Biochemist: The target is a DUF4760 domain-containing protein from Algibacter: MGTYWLITAIILGAIFTYLNNQKKFVDSFYKNLTDEQLYKETIIILNKILALHDKNSDFIYSGLEDYDDLKQTISVYKESLIKYNFETILKLRSDFAPTGLFQELSIQNEWTEAYTELVDKFNIIYNTIEERLKNYS

The starting binder is a nanobody: QVQLVETGGGLVQPGGSLKLSCAASGSSVSDYATGWYRQAPGKQRELVATMLSSGTAISEDSVKGRFTISRDNAKNTVYLQMNSLKPEDTAVYYCNALITTPRLTFYWGQGTQVTVSS

Predicted structure:
Amino acid sequence: MGTYWLITAIILGAIFTYLNNQKKFVDSFYKNLTDEQLYKETIIILNKILALHDKNSDFIYSGLEDYDDLKQTISVYKESLIKYNFETILKLRSDFAPTGLFQELSIQNEWTEAYTELVDKFNIIYNTIEERLKNYS
Amino acid sequence: QVQLVETGGGLVQPGGSLKLSCAASGSSVSDYATGWYRQAPGKQRELVATMLSSGTAISEDSVKGRFTISRDNAKNTVYLQMNSLKPEDTAVYYCNALITTPRLTFYWGQGTQVTVSS
Repeated sequence: MGTYWLITAIILGAIFTYLNNQKKFVDSFYKNLTDEQLYKETIIILNKILALHDKNSDFIYSGLEDYDDLKQTISVYKESLIKYNFETILKLRSDFAPTGLFQELSIQNEWTEAYTELVDKFNIIYNTIEERLKNYS
Repeated sequence: QVQLVETGGGLVQPGGSLKLSCAASGSSVSDYATGWYRQAPGKQRELVATMLSSGTAISEDSVKGRFTISRDNAKNTVYLQMNSLKPEDTAVYYCNALITTPRLTFYWGQGTQVTVSS
């Protein structure tokens, strides 16, 4: 009994160290991207979100009426991101926040696992862009 | 607030052409995205084309090559040129405006009927 719990604790400790090192590597990778690459990565996230939906998807609590509203909205977001518009980055932070557009869509359309990956990536991108803007002033 | 009025609908033969207009007031059409949706009887409305604030035009796959959205900033008007019309294009056509910041807001016109007789 004691040996079993000691081995379990060692395995859990090794898993935690591995996951923490992977997070540090991912964070460093994004911090080395150019502004152009960070905004392009954000566009890739939006394309993945759009691809998770179709005409039969549920939009009832999203503030959008249907899939075509989502398509038009994503098109507008992408245009502004091509121009490095930080106001759209701020809007996207709200969309990824609790009860935001993308969290509601993920719950309603059963892609909450993918949502977790996308929001984590977006948060790193957001923090990197925000820090750079502070340093430019 | 944005107000939108569509004109130019009517009856047209298959293979014909029609040009819809969407006159905007209360704002400049170059400050936001505009677009055209359509709704056939008993169907969900669908996006047809988008004019981005930059002037970039996007036609949806269902009408690509046949329908072209354009904008005249001096007249504060957005257009939909519809060519090679088919009976399945019969619908009420709605102009919209989309403002995404600070809050996502859609504005709609009253619609204009397009009928393509077989």

Where do they meet?

Structural biologist: Every structure and outcome here is computed, not measured. With each chain numbered sequentially, the site centers on the target's helix from Asp68 to Glu79, flanked by Leu64, Glu87 and Lys91. The nanobody's framework meets the acidic start of that helix, CDR2 holds target Glu79, and CDR3 covers the middle. Each design modifies the best so far, the template.

Biochemist: What do Ser54Asn and Leu98Thr do together?

Structural biologist: Ser54 in CDR2 hydrogen-bonds to target Glu79, and Leu98 in CDR3 rests on target Gln72, Thr73 and Val76. Predicted binding is much weaker, with no reliable pose. Disturbed hydrogen bonding or lost hydrophobic surface could be responsible.

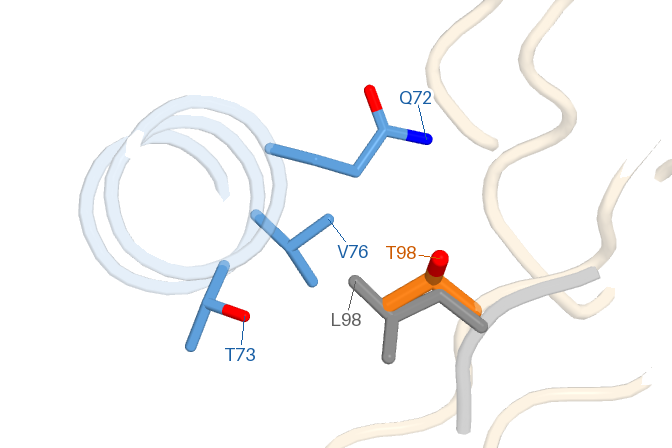
Leu98Thr beside target Gln72, Thr73 and Val76, with the old side chain gray, the new one orange and target residues blue. Dashes in these pictures mark polar contacts in a single prediction; the discussion ignores those that don't recur across predictions.

Biochemist: And Thr34Ser?

Structural biologist: This CDR1 threonine only grazes target Gln72. The design ranks about the same, so the template stays. Serine makes the same glancing contact, suggesting the methyl group contributes little.

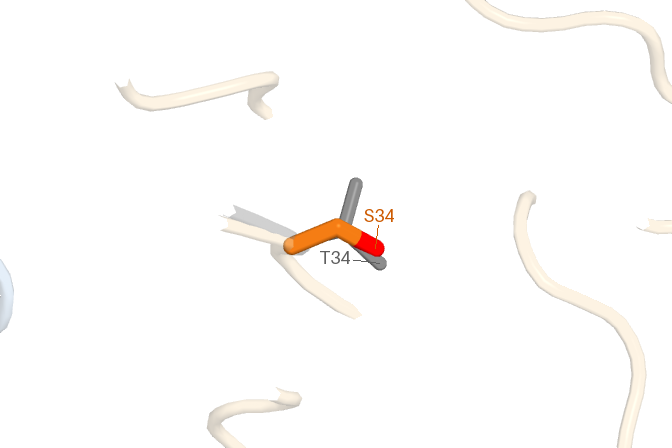
Close-up of Thr34Ser.

Biochemist: What about Leu104Glu?

Structural biologist: Leu104 in CDR3 lies against target Thr73. Predicted affinity falls sharply, and the nanobody cannot be placed confidently. A carboxylate is probably costly to bury here.

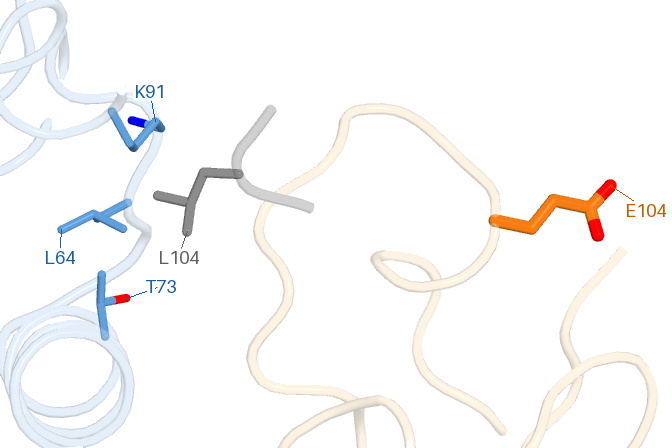
Leu104Glu overlaid on the template's pose, with target Leu64, Thr73 and Lys91.

Biochemist: How does Asn96Pro fare?

Structural biologist: Asn96, at the base of CDR3, hydrogen-bonds to target Gln72. The design ranks far worse and has no dependable pose. Proline cannot supply that side-chain bond and may distort the backbone.

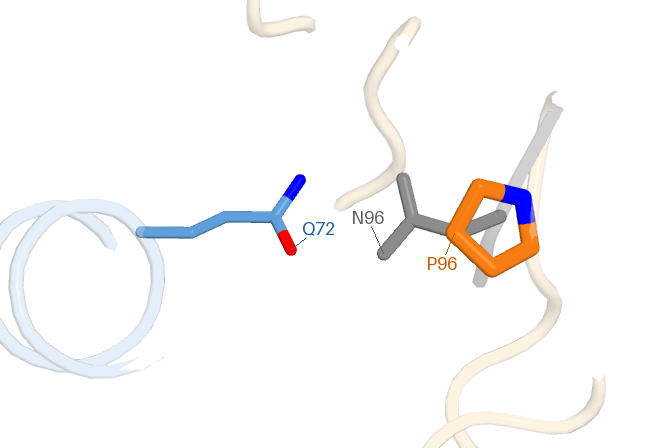
Asn96Pro overlaid on the template's pose, with target Gln72.

Biochemist: And Leu98Glu?

Structural biologist: That leucine covers target Gln72, Thr73 and Val76. By the model, the design is far less likely to bind. No convincing complex emerges, plausibly because charge suits this partly nonpolar patch poorly.

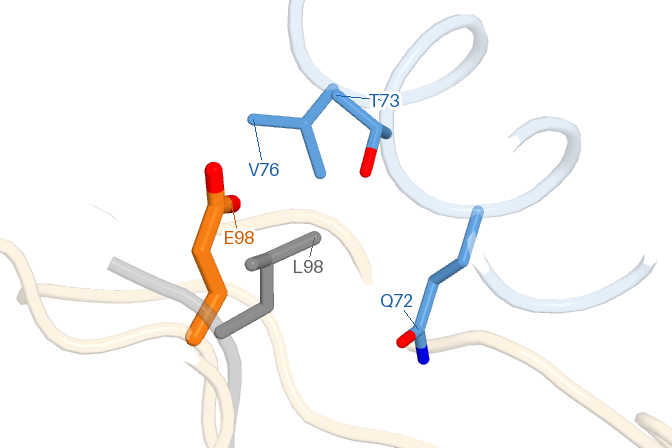
Leu98Glu overlaid on the template's pose, with target Gln72, Thr73 and Val76.

Biochemist: What happens with Thr101Met?

Structural biologist: Thr101 in CDR3 sits against target Glu87 and Lys91. The substitution is predicted to destabilize the complex greatly, leaving its geometry uncertain. A small polar residue may fit beside these charges better than a long nonpolar one.

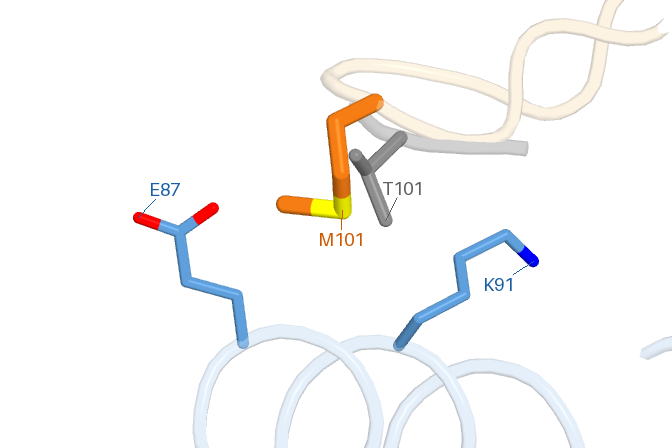
Thr101Met beside target Glu87 and Lys91.

Biochemist: What about Asn96Tyr with Phe106Asn?

Structural biologist: Asn96 bonds to target Gln72, while Phe106 in CDR3 leans on target Leu64 and Asp69. Predicted binding is far weaker, without a trustworthy pose. Tyrosine may crowd its neighbors, or asparagine may leave a gap.

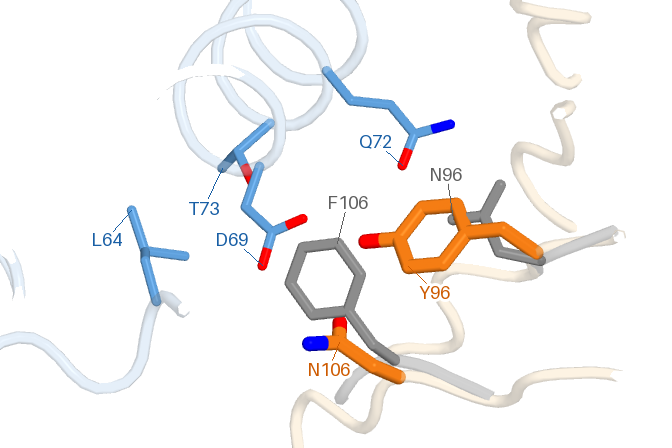
Asn96Tyr and Phe106Asn overlaid on the template's pose, with target Leu64, Asp69, Gln72 and Thr73.

Biochemist: And Pro102Arg with Phe106Leu?

Structural biologist: Pro102 in CDR3 just brushes target Lys91, and Phe106 touches target Leu64 and Asp69. This pair ranks much worse, and its placement is unreliable. A looser loop or the missing ring could explain it.

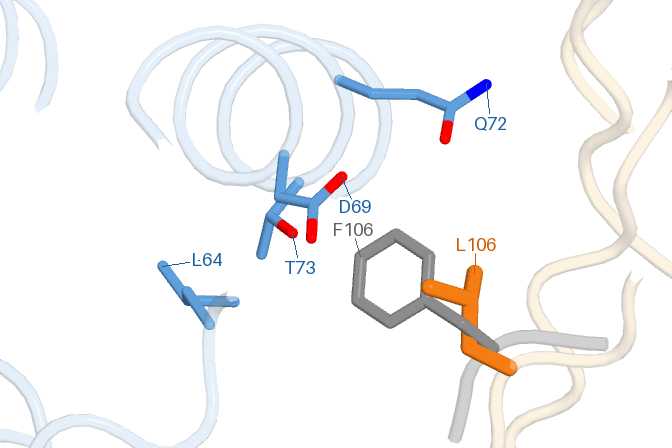
Phe106Leu overlaid on the template's pose, with target Leu64, Asp69, Gln72 and Thr73.

Biochemist: What about Thr34Ser with Phe106Arg?

Structural biologist: Thr34 skims target Gln72, and Phe106 lies on target Leu64 and Asp69. Predicted affinity rises sharply, and both substitutions enter the template. Arg106 gives up target Leu64 but forms a salt bridge with Asp69, hydrogen-bonding to its backbone and to target Gln72 and Thr73. Ser34 still hardly touches the target and was neutral alone, so the gain probably comes from arginine complementing this acidic, polar patch.

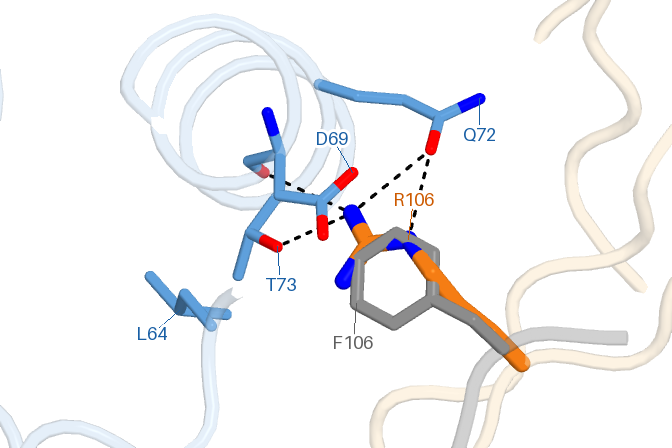
Phe106Arg beside target Leu64, Asp69, Gln72 and Thr73.

Biochemist: How does Leu104Ile fare?

Structural biologist: Leu104 contacts target Thr73. Predicted binding is stronger, and this becomes the template. Isoleucine keeps that contact and adds target Leu64 and Lys91. Branching nearer the backbone seems to fit this surface better while preserving hydrophobicity.

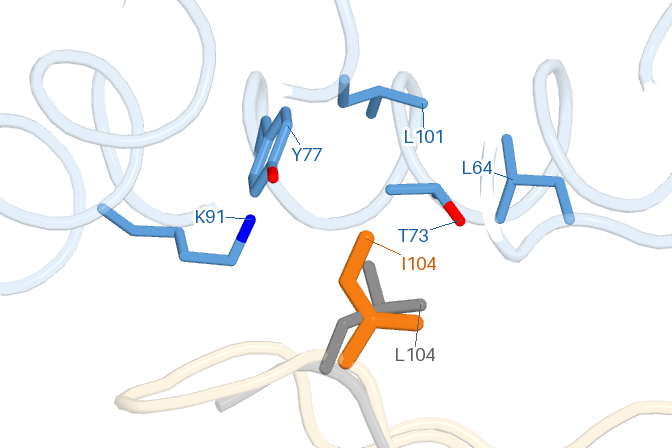
Leu104Ile among target Leu64, Thr73, Tyr77, Lys91 and Leu101.

Biochemist: And Pro102Thr?

Structural biologist: The proline scarcely reaches target Lys91. The design ranks far worse. Threonine is similarly peripheral, but binder Thr100 loses target Val76, and binder Thr101 loses target Glu87 and Lys91. Proline likely shapes the loop so that its neighbors can make contact.

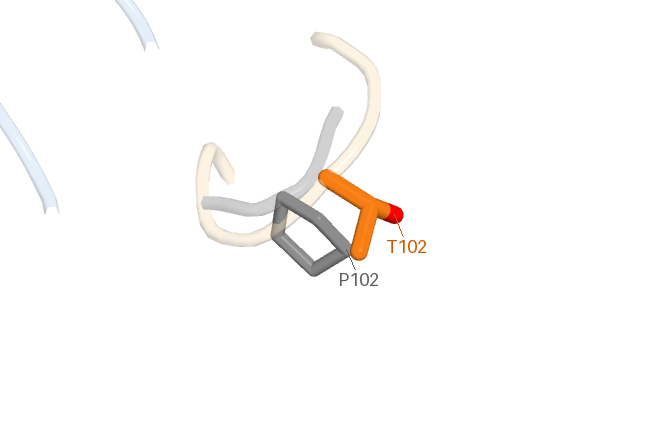
Close-up of Pro102Thr.

Biochemist: What do Leu98Val and Arg106Phe do together?

Structural biologist: Leu98 now rests on target Gln72 and Val76, and Arg106 bonds to target Asp69, Gln72 and Thr73. Predicted affinity falls steeply, and no clear pose remains. Losing arginine's polar network is a likely cause, though the shorter valine may contribute.

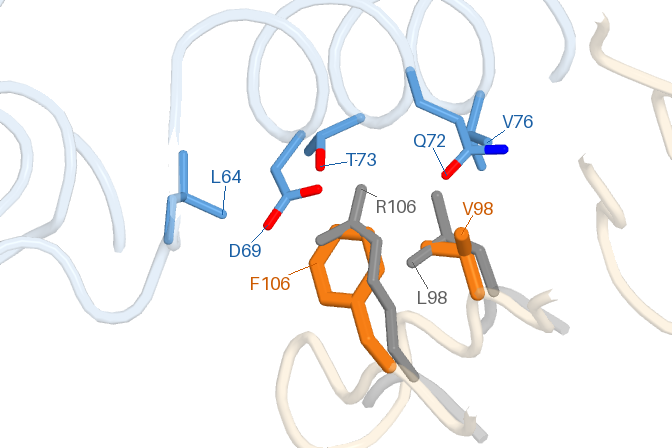
Leu98Val and Arg106Phe with target Leu64, Asp69, Gln72, Thr73 and Val76.

Biochemist: What about Thr56Arg?

Structural biologist: Thr56 in CDR2 has no consistent partner on the target. Predicted binding is essentially unchanged, and the template keeps threonine. Arginine finds no partner either, while binder Arg45 slips off target Glu65. Positive charge apparently needs the right placement to help.

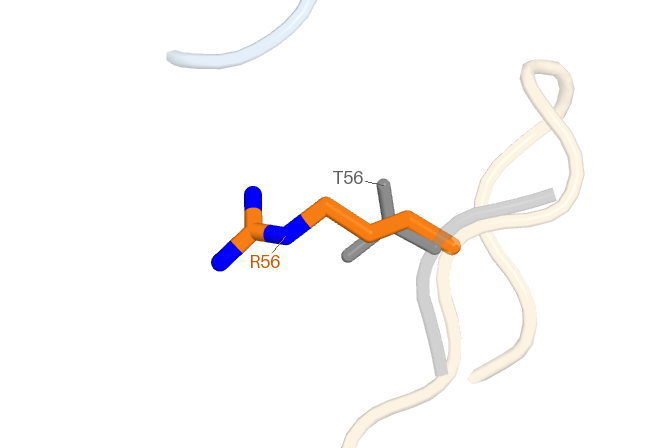
Close-up of Thr56Arg.

Biochemist: And Thr101Tyr with Ile104Trp?

Structural biologist: Thr101 meets target Glu87 and Lys91, and Ile104 meets target Leu64, Thr73 and Lys91. The design is much less likely to bind, by the model. Tryptophan trades target Leu64 for Val76 and Tyr77, both of which binder Thr100 loses, and the new tyrosine makes no lasting contact. The added bulk may displace the loop, but neither substitution can be singled out.

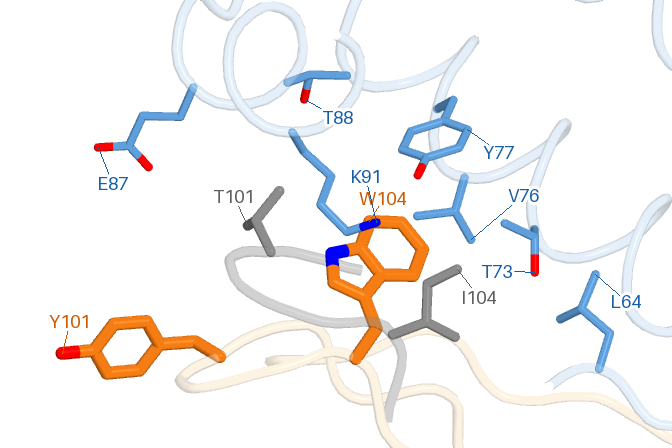
Thr101Tyr and Ile104Trp with target Leu64, Thr73, Val76, Tyr77, Glu87 and Lys91.

Biochemist: How about Leu98Tyr with Thr100Glu?

Structural biologist: Leu98 touches target Gln72 and Val76, and Thr100 in CDR3 touches target Val76 and Tyr77. Together the substitutions are predicted to destabilize the complex greatly. Tyrosine adds target Thr73, while glutamate leaves threonine's partners for a salt bridge with target Lys91. In CDR2, Leu52 loses target Ser75, and Ser53 loses its bonds to target Glu79. Those losses seem to outweigh the new contacts.

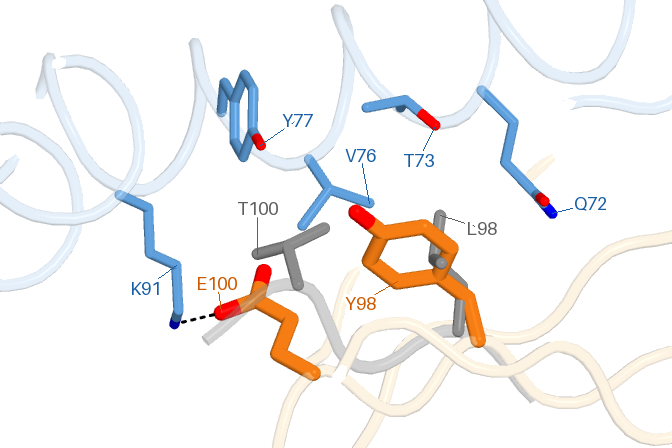
Leu98Tyr and Thr100Glu with target Gln72, Thr73, Val76, Tyr77 and Lys91.

Biochemist: What happens with Pro102Gln?

Structural biologist: Pro102 has only its faint contact with target Lys91. Predicted binding is much weaker. Glutamine keeps that contact and binder Ser54 settles against target Glu79, but binder Arg45, Thr100 and Thr101 lose target Glu65, Val76 and Glu87, respectively. This again suggests that proline organizes the loop.

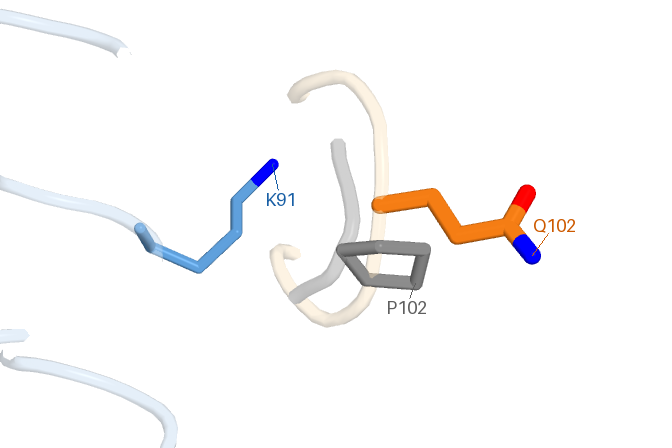
Pro102Gln beside target Lys91.

Biochemist: And Asn96Ser?

Structural biologist: Asn96 hydrogen-bonds to target Gln72. The design ranks far worse. Serine hardly reaches that glutamine, which binder Thr50 now engages. Binder Tyr37 loses its bond to target Asp69, and binder Arg45 and Leu98 lose target Glu65 and Val76, respectively. Asparagine's length and amide probably keep this region aligned.

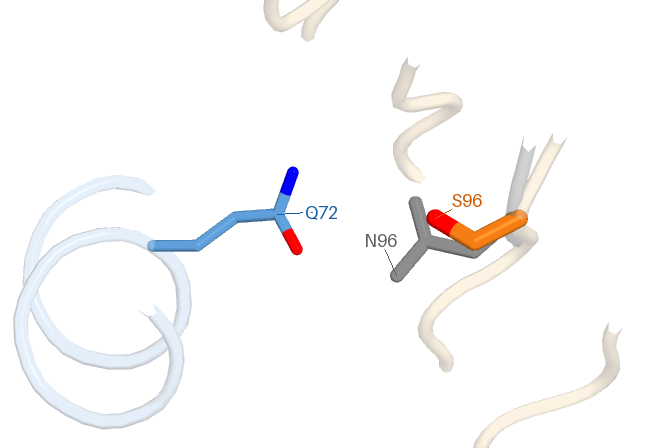
Asn96Ser beside target Gln72.

Biochemist: Which design is best overall?

Structural biologist: The one carrying Thr34Ser, Leu104Ile and Phe106Arg ranks far better than the start and has a confidently predicted interface: QVQLVETGGGLVQPGGSLKLSCAASGSSVSDYASGWYRQAPGKQRELVATMLSSGTAISEDSVKGRFTISRDNAKNTVYLQMNSLKPEDTAVYYCNALITTPRITRYWGQGTQVTVSS

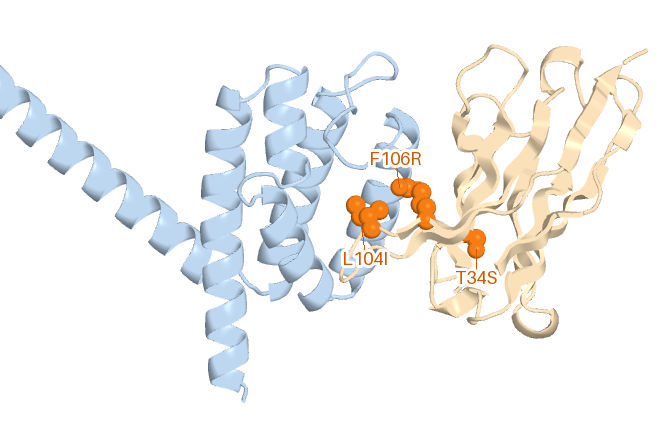
The final complex, with the target pale blue, the binder pale orange and side chains that differ from the start as orange spheres.

Biochemist: So what does this target want from a binder?

Structural biologist: The predictions favor arginine at binder position 106, pairing with target Asp69, and isoleucine at 104, spanning target Leu64, Thr73 and Lys91. Elsewhere in CDR3 they favor Asn96's amide for target Gln72, nonpolar Leu98 over target Val76, compact Thr101 and rigid Pro102. Binder Thr100 covers target Val76 and Tyr77, though no design changes it alone.

The modelled interface also uses framework Tyr37 and Leu47 around target Gln72, and salt bridges from binder Arg45 to target Asp66 and Asp69 and from binder Glu60 to target Lys71. CDR2 adds Leu52 against the helix, with Ser53 and Ser54 hydrogen-bonding to target Glu79. Their importance is inferred from contacts.

The predictions argue against acidic residues at binder positions 98 and 104, against bulkier side chains at 101, and against replacing Asn96 or Pro102, even though that proline hardly touches the target.